# Mutating an antibody Fv against a Bacteroidota acyl carrier protein

The binder covers a mostly helical, strongly acidic face of a Bacteroidota acyl carrier protein, where hydrophobic side chains lie among the carboxylates. All structures and outcomes here come from computer modelling, so every verdict on binding is a prediction rather than a measurement.

Target: MSEIAEKVKAIIIDKLGVEASEVTPEASFTNDLGADSLDTVELIMEFEKEFNVSIPDDQAENIGTVGQAISYLEEHAK

Starting Fv: VH: EVQLVQSGAEVKKPGESLKISCKASGYISIILLIGWVRQMPGKGLEWMGIILIPDSTTRYSPSFQGQVTISADKSISTAYLQWSSLKASDTAMYYCARFDIKNLAFDYWGQGTLVTVSS VL: DIQMTQSPSSLSASVGDRVTITCQASQDIGYDLNWYQQKPGKAPKLLIYDASTLYTGVPSRFSGSGSGTDFTLTISSLQPEDIATYYCQQGYVRLRFTFGQGTKVEIK

This is the structural model for those sequences.
Amino acid sequence: MSEIAEKVKAIIIDKLGVEASEVTPEASFTNDLGADSLDTVELIMEFEKEFNVSIPDDQAENIGTVGQAISYLEEHAK
Amino acid sequence: EVQLVQSGAEVKKPGESLKISCKASGYISIILLIGWVRQMPGKGLEWMGIILIPDSTTRYSPSFQGQVTISADKSISTAYLQWSSLKASDTAMYYCARFDIKNLAFDYWGQGTLVTVSS
Amino acid sequence: DIQMTQSPSSLSASVGDRVTITCQASQDIGYDLNWYQQKPGKAPKLLIYDASTLYTGVPSRFSGSGSGTDFTLTISSLQPEDIATYYCQQGYVRLRFTFGQGTKVEIK
């Protein structure tokens, strides 16, 4: 698991209060991890802060799974 | 630039219902978060709740949960704050404010709506 | 929830004075602290976000500092138009927000 993936997983566990075993690349924030729309906005804010990256609103709208978040951040945070 | 325009002042009696509005205009991002803030006469600012306009997802302060309803009409970029039965203690200035997710702050504020509830 | 305690509750200072207002959080909030100015009869305005970043159009005599639990707003040279109540505010946890009780600044 990459350094970015480890940090992303930690943020999700902390903010959503889920178990580490639930945080798989395929997991949907809303359907699998119990997030509402405000939770997903909060996650985007945390990712931007942790990785010092700006995620445009239209790109944030497309980040619905753990894997999608990791992929976006690996492409843009490095 | 974003502008928030609130509905006009209200004078009401205890037990009456009320719905006040906050209309956002100008450059509006896809993520439009509007918070409501109460200021009782001579007192400080109290956060009441926040709404994501596009889908009406809301979060309330524990002190206001069940006391008010926050709602939205996304077609006109408007948030609402409403009471089913006003109390004299609801007398206050009510502000709406936009929460900017980039700066993590309330950067634009409405002019306020004064609500007076008296017998 | 996180409690925000401002000090002092009010102060009176002369034009040109350096004014310092403090804000203390009940737990570590990192840098997630904003400052607002509310002039009499007006809506609040954002002054400072992220503890120390001046919002657009805010005069450079305003500055913010601190992290963790202890934060400071400074007005380097008080002006007559700075008569206002100043509020600190945090919103770190789950989009839940808390304001300090306010600090009223007057010119003597």
């Amino acid at each position: 698991m990459s350094e970015i993936a480890e940090k992303v997983k930690a943020i999700i566990i902390d903010k959503l209060g889920v178990e580490a075993s639930e945080v798989t690349p395929e997991a949907s924030f809303t359907n699998d991890l119990g997030a509402d729309s405000l939770d997903t906005v909060e996650l985007i804010m945390e990712f931007e802060k942790e990785f010092n990256v700006s995620i445009p609103d239209d790109q944030a709208e497309n980040i619905g799974t753990v894997g999608q978040a990791i992929s976006y951040l690996e492409e843009h945070a490095k | 630039e974003v502008q928030l325009v609130q509905s006009g002042a209200e004078v009401k009696k205890p037990g009456e219902s009320l719905k006040i509005s906050c209309k956002a205009s100008g450059y509006i991002s896809i993520i439009l978060l509007i918070g409501w803030v109460r200021q009782m006469p001579g007192k400080g600012l109290e956060w009441m709740g926040i709404i994501l306009i596009p889908d009406s997802t809301t979060r309330y302060s524990p002190s206001f949960q069940g006391q008010v309803t926050i709602s939205a009409d996304k077609s006109i970029s408007t948030a609402y704050l409403q009471w089913s039965s006003l109390k004299a203690s609801d007398t206050a200035m009510y502000y709406c404010a936009r929460f900017d997710i980039k700066n993590l702050a309330f950067d634009y504020w409405g002019q306020g709506t004064l609500v007076t509830v008296s017998s | 929830d996180i409690q925000m305690t401002q000090s002092p509750s009010s102060l009176s200072a002369s034009v040109g004075d350096r004014v310092t207002i403090t804000c203390q959080a009940s737990q570590d909030i990192g840098y997630d602290l904003n400052w607002y100015q509310q002039k009499p009869g007006k809506a609040p305005k954002l002054l400072i976000y992220d503890a120390s970043t001046l919002y657009t159009g805010v005069p450079s005599r305003f500055s913010g500092s601190g992290s963790g639990t202890d934060f400071t707003l400074t007005i380097s040279s008080l002006q007559p138009e700075d008569i206002a109540t100043y509020y600190c505010q945090q919103g770190y946890v789950r989009l839940r927000f808390t304001f300090g009780q306010g600090t009223k600044v007057e010119i003597k």

Binder residues are marked HC (heavy chain) or LC (light chain) and numbered sequentially along each chain. Unmarked residues belong to the target.

## Trial 1: HC Leu104 to Ile, LC Asp32 to Glu

HC Leu104 in CDR-H3 packs against Met45, and LC Asp32 in CDR-L1 forms a salt bridge with Lys49. The modelled interface improves, and both mutations are carried forward.

LC Glu32 keeps the bridge, while HC Ile104 makes no steady contact and LC Leu95 loses Met45. These contacts don't explain the gain.

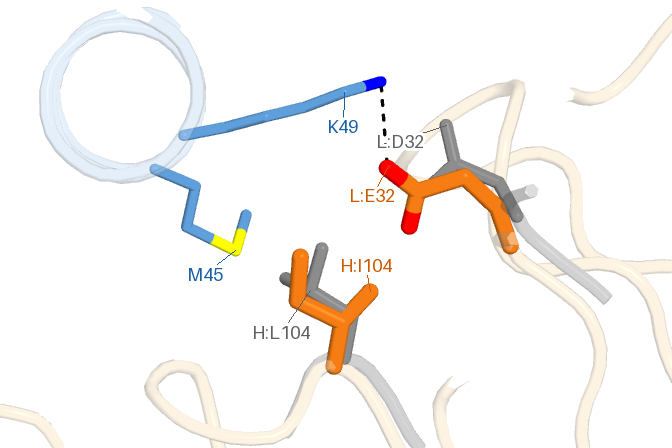
LC Asp32 to Glu and HC Leu104 to Ile near Met45 and Lys49, with old side chains gray, new ones orange and target residues blue. The close-ups each come from a single predicted structure, whose polar contacts are dashed; the text follows the consensus of the predictions, so the two can differ.

## Trial 2: HC Thr57 to His, HC Phe99 to Arg

HC Thr57 in CDR-H2 lies against Asp36, Ser37 and Leu38; HC Phe99 in CDR-H3 rests on Met45. The pair is computed to be strongly unfavorable.

HC His57 hydrogen-bonds to Ser37 and HC Arg99 still reaches Met45, but HC Lys102 loses its hydrogen bond to the Ile55 backbone. A charge against hydrophobic methionine may be costly, though neither mutation is isolated.

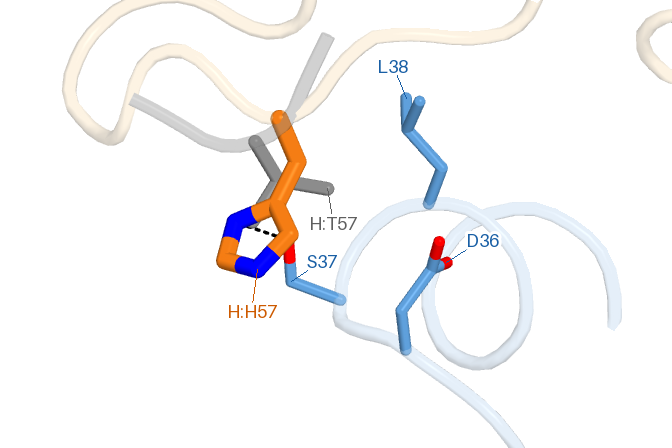
HC Thr57 to His beside Asp36, Ser37 and Leu38.

## Trial 3: HC Ile30 to Pro

In CDR-H1, HC Ile30 touches Asp57, Asp58 and Glu61. The predicted effect is negative.

HC Pro30 retains only Asp57. Reduced packing or a constrained backbone may matter in this background.

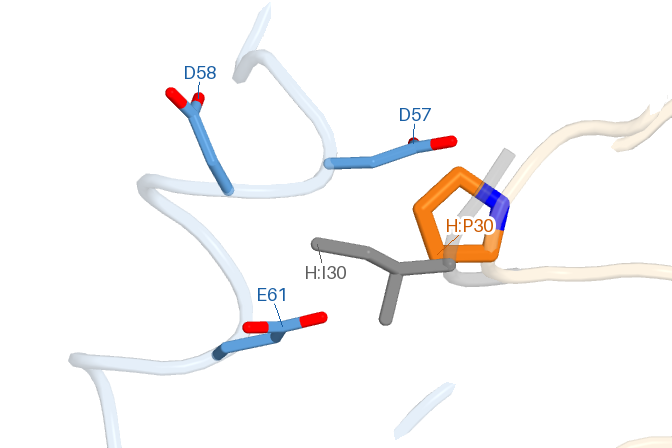
HC Ile30 to Pro with Asp57, Asp58 and Glu61.

## Trial 4: HC Ser29 to Glu

HC Ser29 in CDR-H1 hydrogen-bonds to Asp57. The modelled interface deteriorates.

HC Glu29 replaces that bond with a negative charge beside Asp57. Repulsion probably outweighs a new salt bridge between LC Asp50 and Lys49.

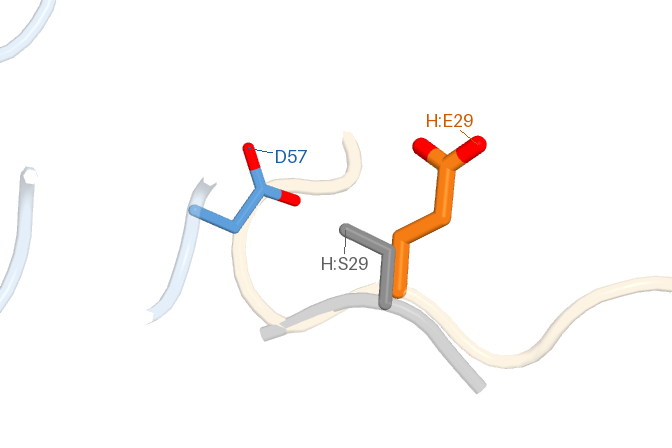
HC Ser29 to Glu next to Asp57.

## Trial 5: HC Thr57 to Val, HC Ile101 to Thr

HC Thr57 contacts Asp36, Ser37 and Leu38, while HC Ile101 in CDR-H3 packs against Met45. Together the mutations are predicted to be neutral and are not kept.

HC Val57 holds Asp36 and Leu38, HC Thr101 holds Met45, and HC Lys102 gains a bridge to Asp57. Both replacements remain beta-branched, which plausibly preserves the fit.

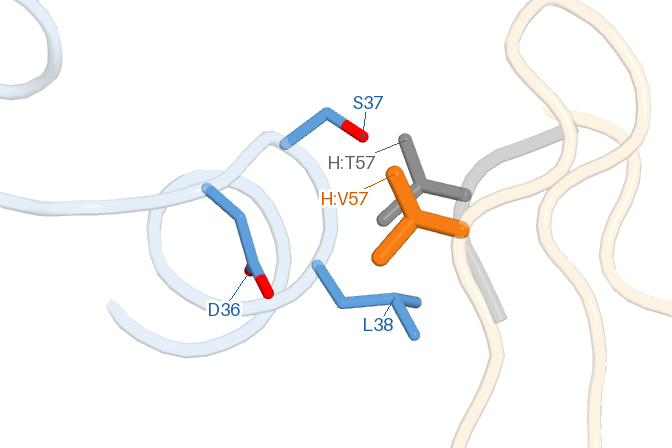
HC Thr57 to Val beside Asp36, Ser37 and Leu38.

## Trial 6: LC Tyr92 to Lys

LC Tyr92 in CDR-L3 only grazes Lys49. The modelled interface is about as good as before, so tyrosine stays.

LC Lys92 packs against Met45 and bridges to Glu46, but sits near Lys49. Attraction and repulsion may cancel.

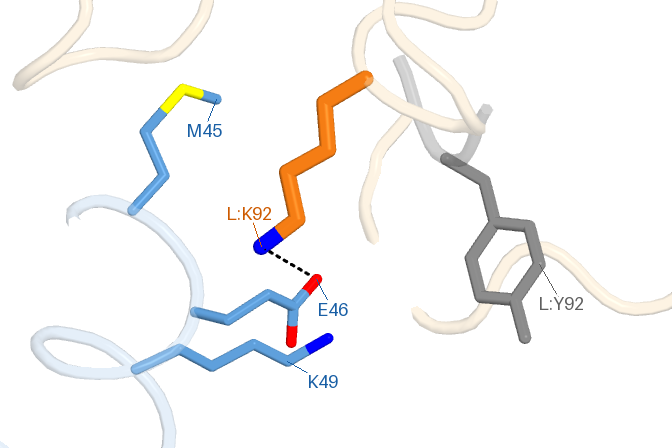
LC Tyr92 to Lys near Met45, Glu46 and Lys49, with the old binder overlaid on the new pose.

## Trial 7: HC Ile101 to Phe

HC Ile101 sits against Met45. This mutation is predicted to be strongly deleterious.

HC Phe101 touches Val41, Met45 and Asp57, but HC Ile30 and HC Ile31 both lose Asp57. The bulky ring probably crowds out CDR-H1.

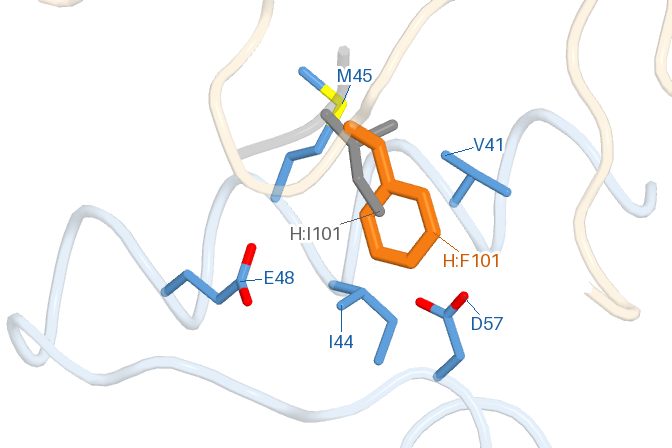
HC Ile101 to Phe among Val41, Ile44, Met45, Glu48 and Asp57.

## Trial 8: HC Arg59 to Phe, HC Phe99 to Tyr

HC Arg59 in CDR-H2 bridges to Asp36 and Asp39 and packs against Leu38; HC Phe99 contacts Met45. The modelled interface deteriorates sharply.

The complex cannot be placed reliably, so new contacts are unknown. Losing the arginine's charge pairing is a plausible cause, but the added hydroxyl on HC Tyr99 could also contribute.

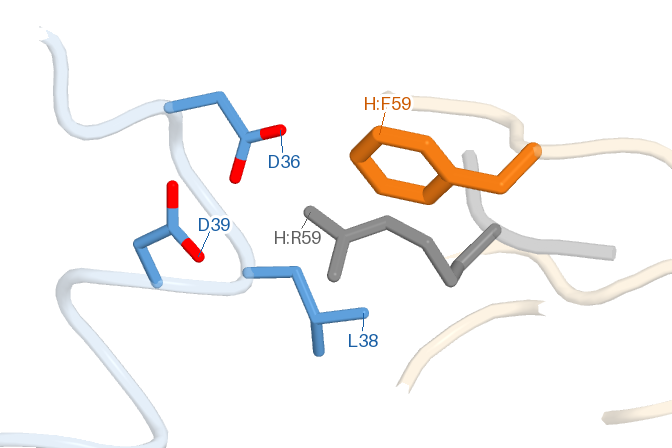
HC Arg59 to Phe with Asp36, Leu38 and Asp39.

## Trial 9: HC Ile30 to His, LC Arg94 to Glu

HC Ile30 touches Asp57, Asp58 and Glu61. LC Arg94 in CDR-L3 packs against Glu42 and Met45 and bridges to Glu46, close to the like-charged Lys49. The predicted effect is negligible, and neither mutation is kept.

HC His30 touches only Glu61, and LC Glu94 makes a backbone hydrogen bond with Glu42. New packing on Met45 by HC Ile104 and LC Leu95 may offset the losses.

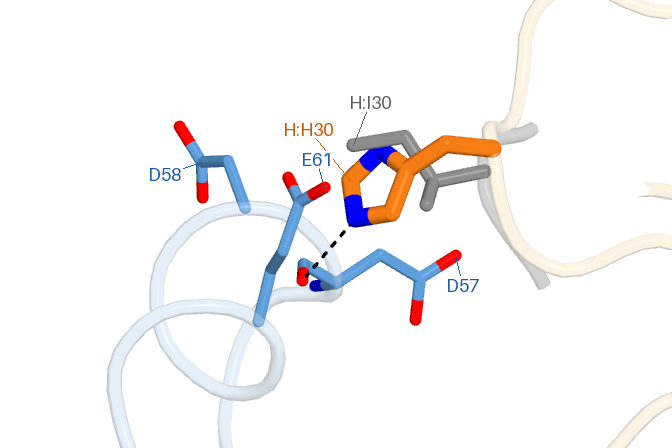
HC Ile30 to His near Asp57, Asp58 and Glu61.

## Trial 10: HC Ile31 to Ser, HC Phe99 to Gln

HC Ile31 in CDR-H1 leans on Asp57, and HC Phe99 on Met45. The combination is computed to be highly unfavorable.

Neither polar replacement holds a steady contact, and HC Lys102 loses the Ile55 backbone. Lost nonpolar packing at either position could be responsible.

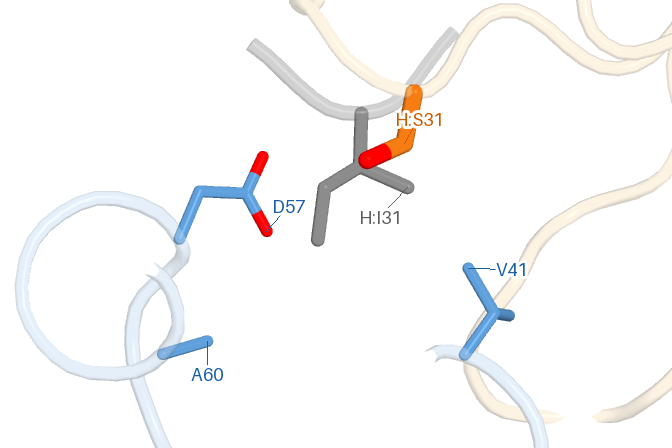
HC Ile31 to Ser with Val41, Asp57 and Ala60.

## Trial 11: HC Ile30 to Arg, HC Phe99 to Trp

HC Ile30 lies along Asp57, Asp58 and Glu61; HC Phe99 meets Met45. The predicted effect is strongly negative.

HC Arg30 bridges to Asp57, but HC Trp99 has no steady contact, and the bond to Ile55 disappears again. Every heavily penalized pair so far replaces HC Phe99, suggesting a specific fit there without proving it.

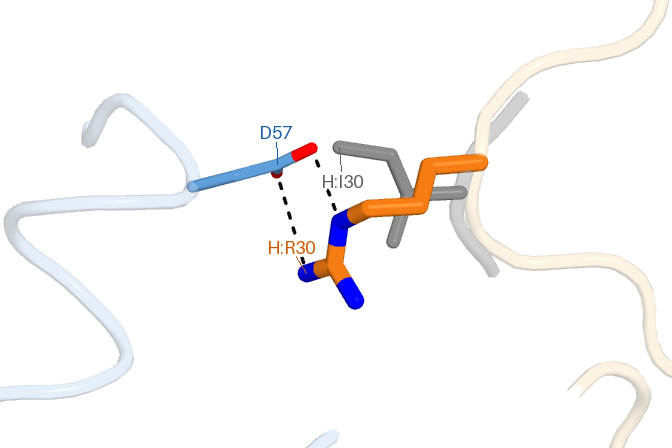
HC Ile30 to Arg beside Asp57, with the old binder overlaid on the new pose.

## Trial 12: HC Lys102 to His

HC Lys102 in CDR-H3 bridges to Glu48 and hydrogen-bonds to the Ile55 backbone. The mutation is predicted to be beneficial and joins the best design so far.

HC His102 hydrogen-bonds to Glu48 and Asp57, and HC Ile101 gains Val41. The compact imidazole may span these acids while seating the loop more closely.

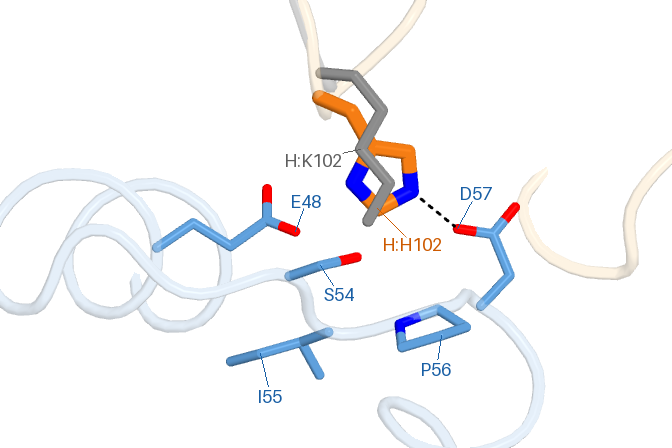
HC Lys102 to His among Glu48, Ser54, Ile55, Pro56 and Asp57.

## Trial 13: HC Ile30 to Pro, HC Phe106 to Tyr

HC Ile30 still touches Asp57, Asp58 and Glu61, whereas HC Phe106 in CDR-H3 has no steady target contact. The pair is predicted to be neutral and is dropped.

HC Tyr106 makes no steady contact either. HC Pro30 now keeps Glu61 as well as Asp57, which may soften its earlier penalty.

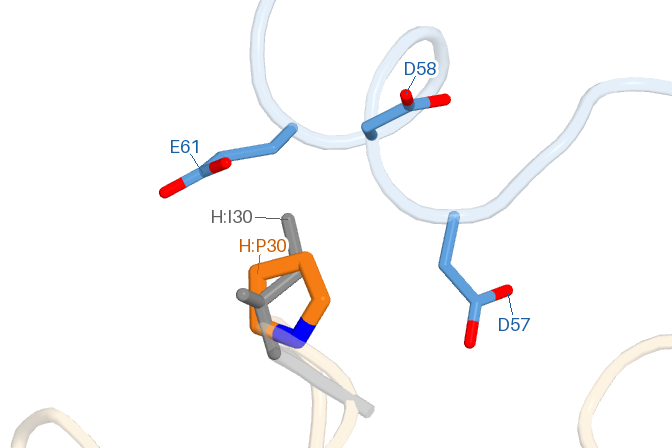
HC Ile30 to Pro near Asp57, Asp58 and Glu61.

## Trial 14: HC Ile101 to Pro

HC Ile101 now packs against Val41 and Met45. The mutation is computed to be unfavorable.

HC Pro101 keeps only Met45. Unlike threonine, proline removes the backbone NH and restricts the loop, which may spoil the fit.

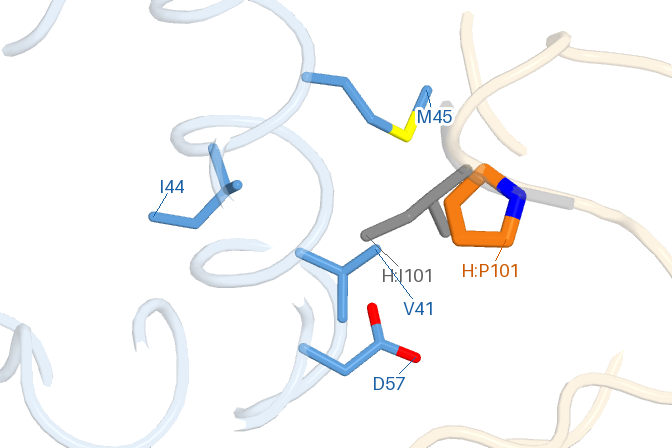
HC Ile101 to Pro with Val41, Ile44, Met45 and Asp57.

## Trial 15: HC Ile30 to Pro, LC Glu32 to Asp

HC Ile30 contacts Asp57, Asp58 and Glu61, and LC Glu32 bridges to Lys49. The modelled interface neither improves nor deteriorates appreciably, so both original residues stay.

HC Pro30 again holds Asp57 and Glu61, and LC Asp32 keeps the bridge. Either acid seems able to serve Lys49.

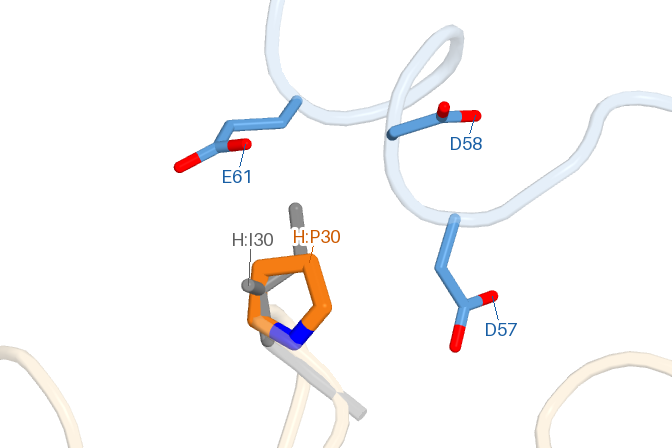
HC Ile30 to Pro alongside Asp57, Asp58 and Glu61.

## Trial 16: LC Leu95 to Tyr

In the best design so far, LC Leu95 in CDR-L3 packs against Leu38 and Met45. The predicted effect is positive, and tyrosine is carried forward.

LC Tyr95 keeps that packing and hydrogen-bonds to the Leu38 backbone. HC Ile104 gains Met45, though HC Ile30 loses Asp58. Tyrosine probably suits this spot by combining a nonpolar ring with a hydrogen-bonding tip.

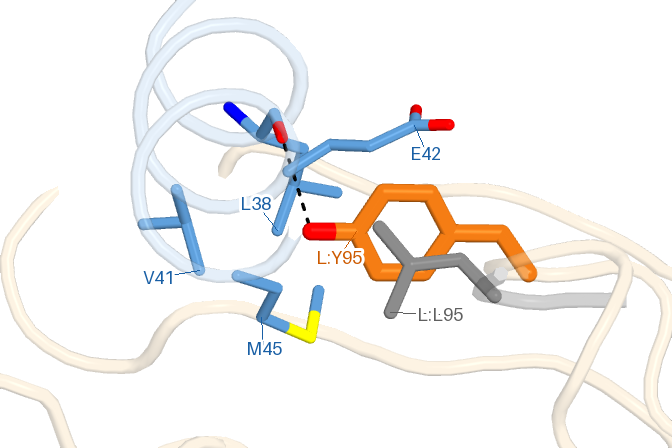
LC Leu95 to Tyr among Leu38, Val41, Glu42 and Met45.

## Trial 17: HC Ile31 to Leu, LC Arg94 to Ala

HC Ile31 touches Asp57; LC Arg94 contacts Glu42, Met45 and Glu46, with Lys49 nearby. The pair is predicted to be neutral and is not adopted.

HC Leu31 keeps Asp57 and LC Ala94 keeps Glu42, while HC Leu52 loses Ser37 and LC Tyr95 loses Met45. Relief from repulsion by Lys49 may balance the losses.

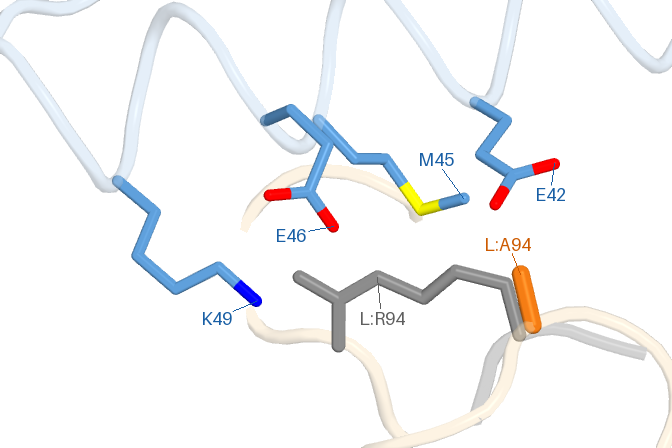
LC Arg94 to Ala near Glu42, Met45, Glu46 and Lys49.

## The overall best design

The best design comes from trial 16 and carries HC Lys102 to His, HC Leu104 to Ile, LC Asp32 to Glu and LC Leu95 to Tyr. Its interface is confidently modelled and greatly improved over the start.

Final Fv: VH: EVQLVQSGAEVKKPGESLKISCKASGYISIILLIGWVRQMPGKGLEWMGIILIPDSTTRYSPSFQGQVTISADKSISTAYLQWSSLKASDTAMYYCARFDIHNIAFDYWGQGTLVTVSS VL: DIQMTQSPSSLSASVGDRVTITCQASQDIGYELNWYQQKPGKAPKLLIYDASTLYTGVPSRFSGSGSGTDFTLTISSLQPEDIATYYCQQGYVRYRFTFGQGTKVEIK

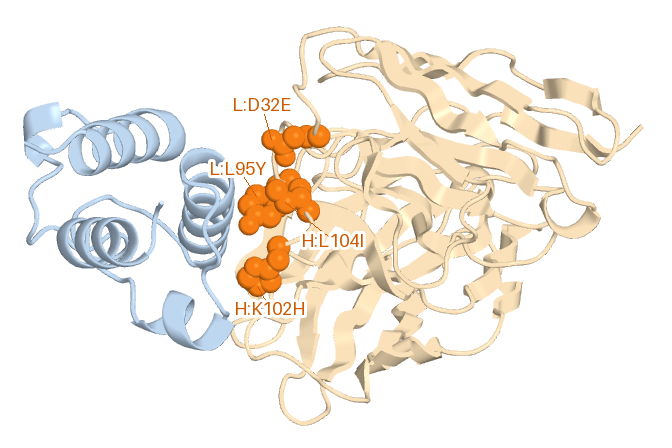
The final complex, with the target pale blue, the binder pale orange and side chains that differ from the start as orange spheres.

## What this target wants from a binder

The predictions favor well-fitted nonpolar packing over Leu38, Val41 and Met45. That means phenylalanine at HC 99, a compact beta-branched residue at HC 101, and tyrosine at LC 95, where it also bonds to the target's backbone.

Around that patch, they favor well-placed polar partners: histidine at HC 102 for Glu48 and Asp57, serine at HC 29 for Asp57, and an acid at LC 32 for Lys49. Arginine at HC 59, facing Asp36 and Asp39, and an aliphatic residue at HC 31 also look worth keeping, although they were only changed in pairs, as was HC Phe99.

They disfavor glutamate at HC 29, phenylalanine or proline at HC 101 and, in one background, proline at HC 30. Extra positive charge brings no automatic gain on this acidic surface, particularly near Lys49.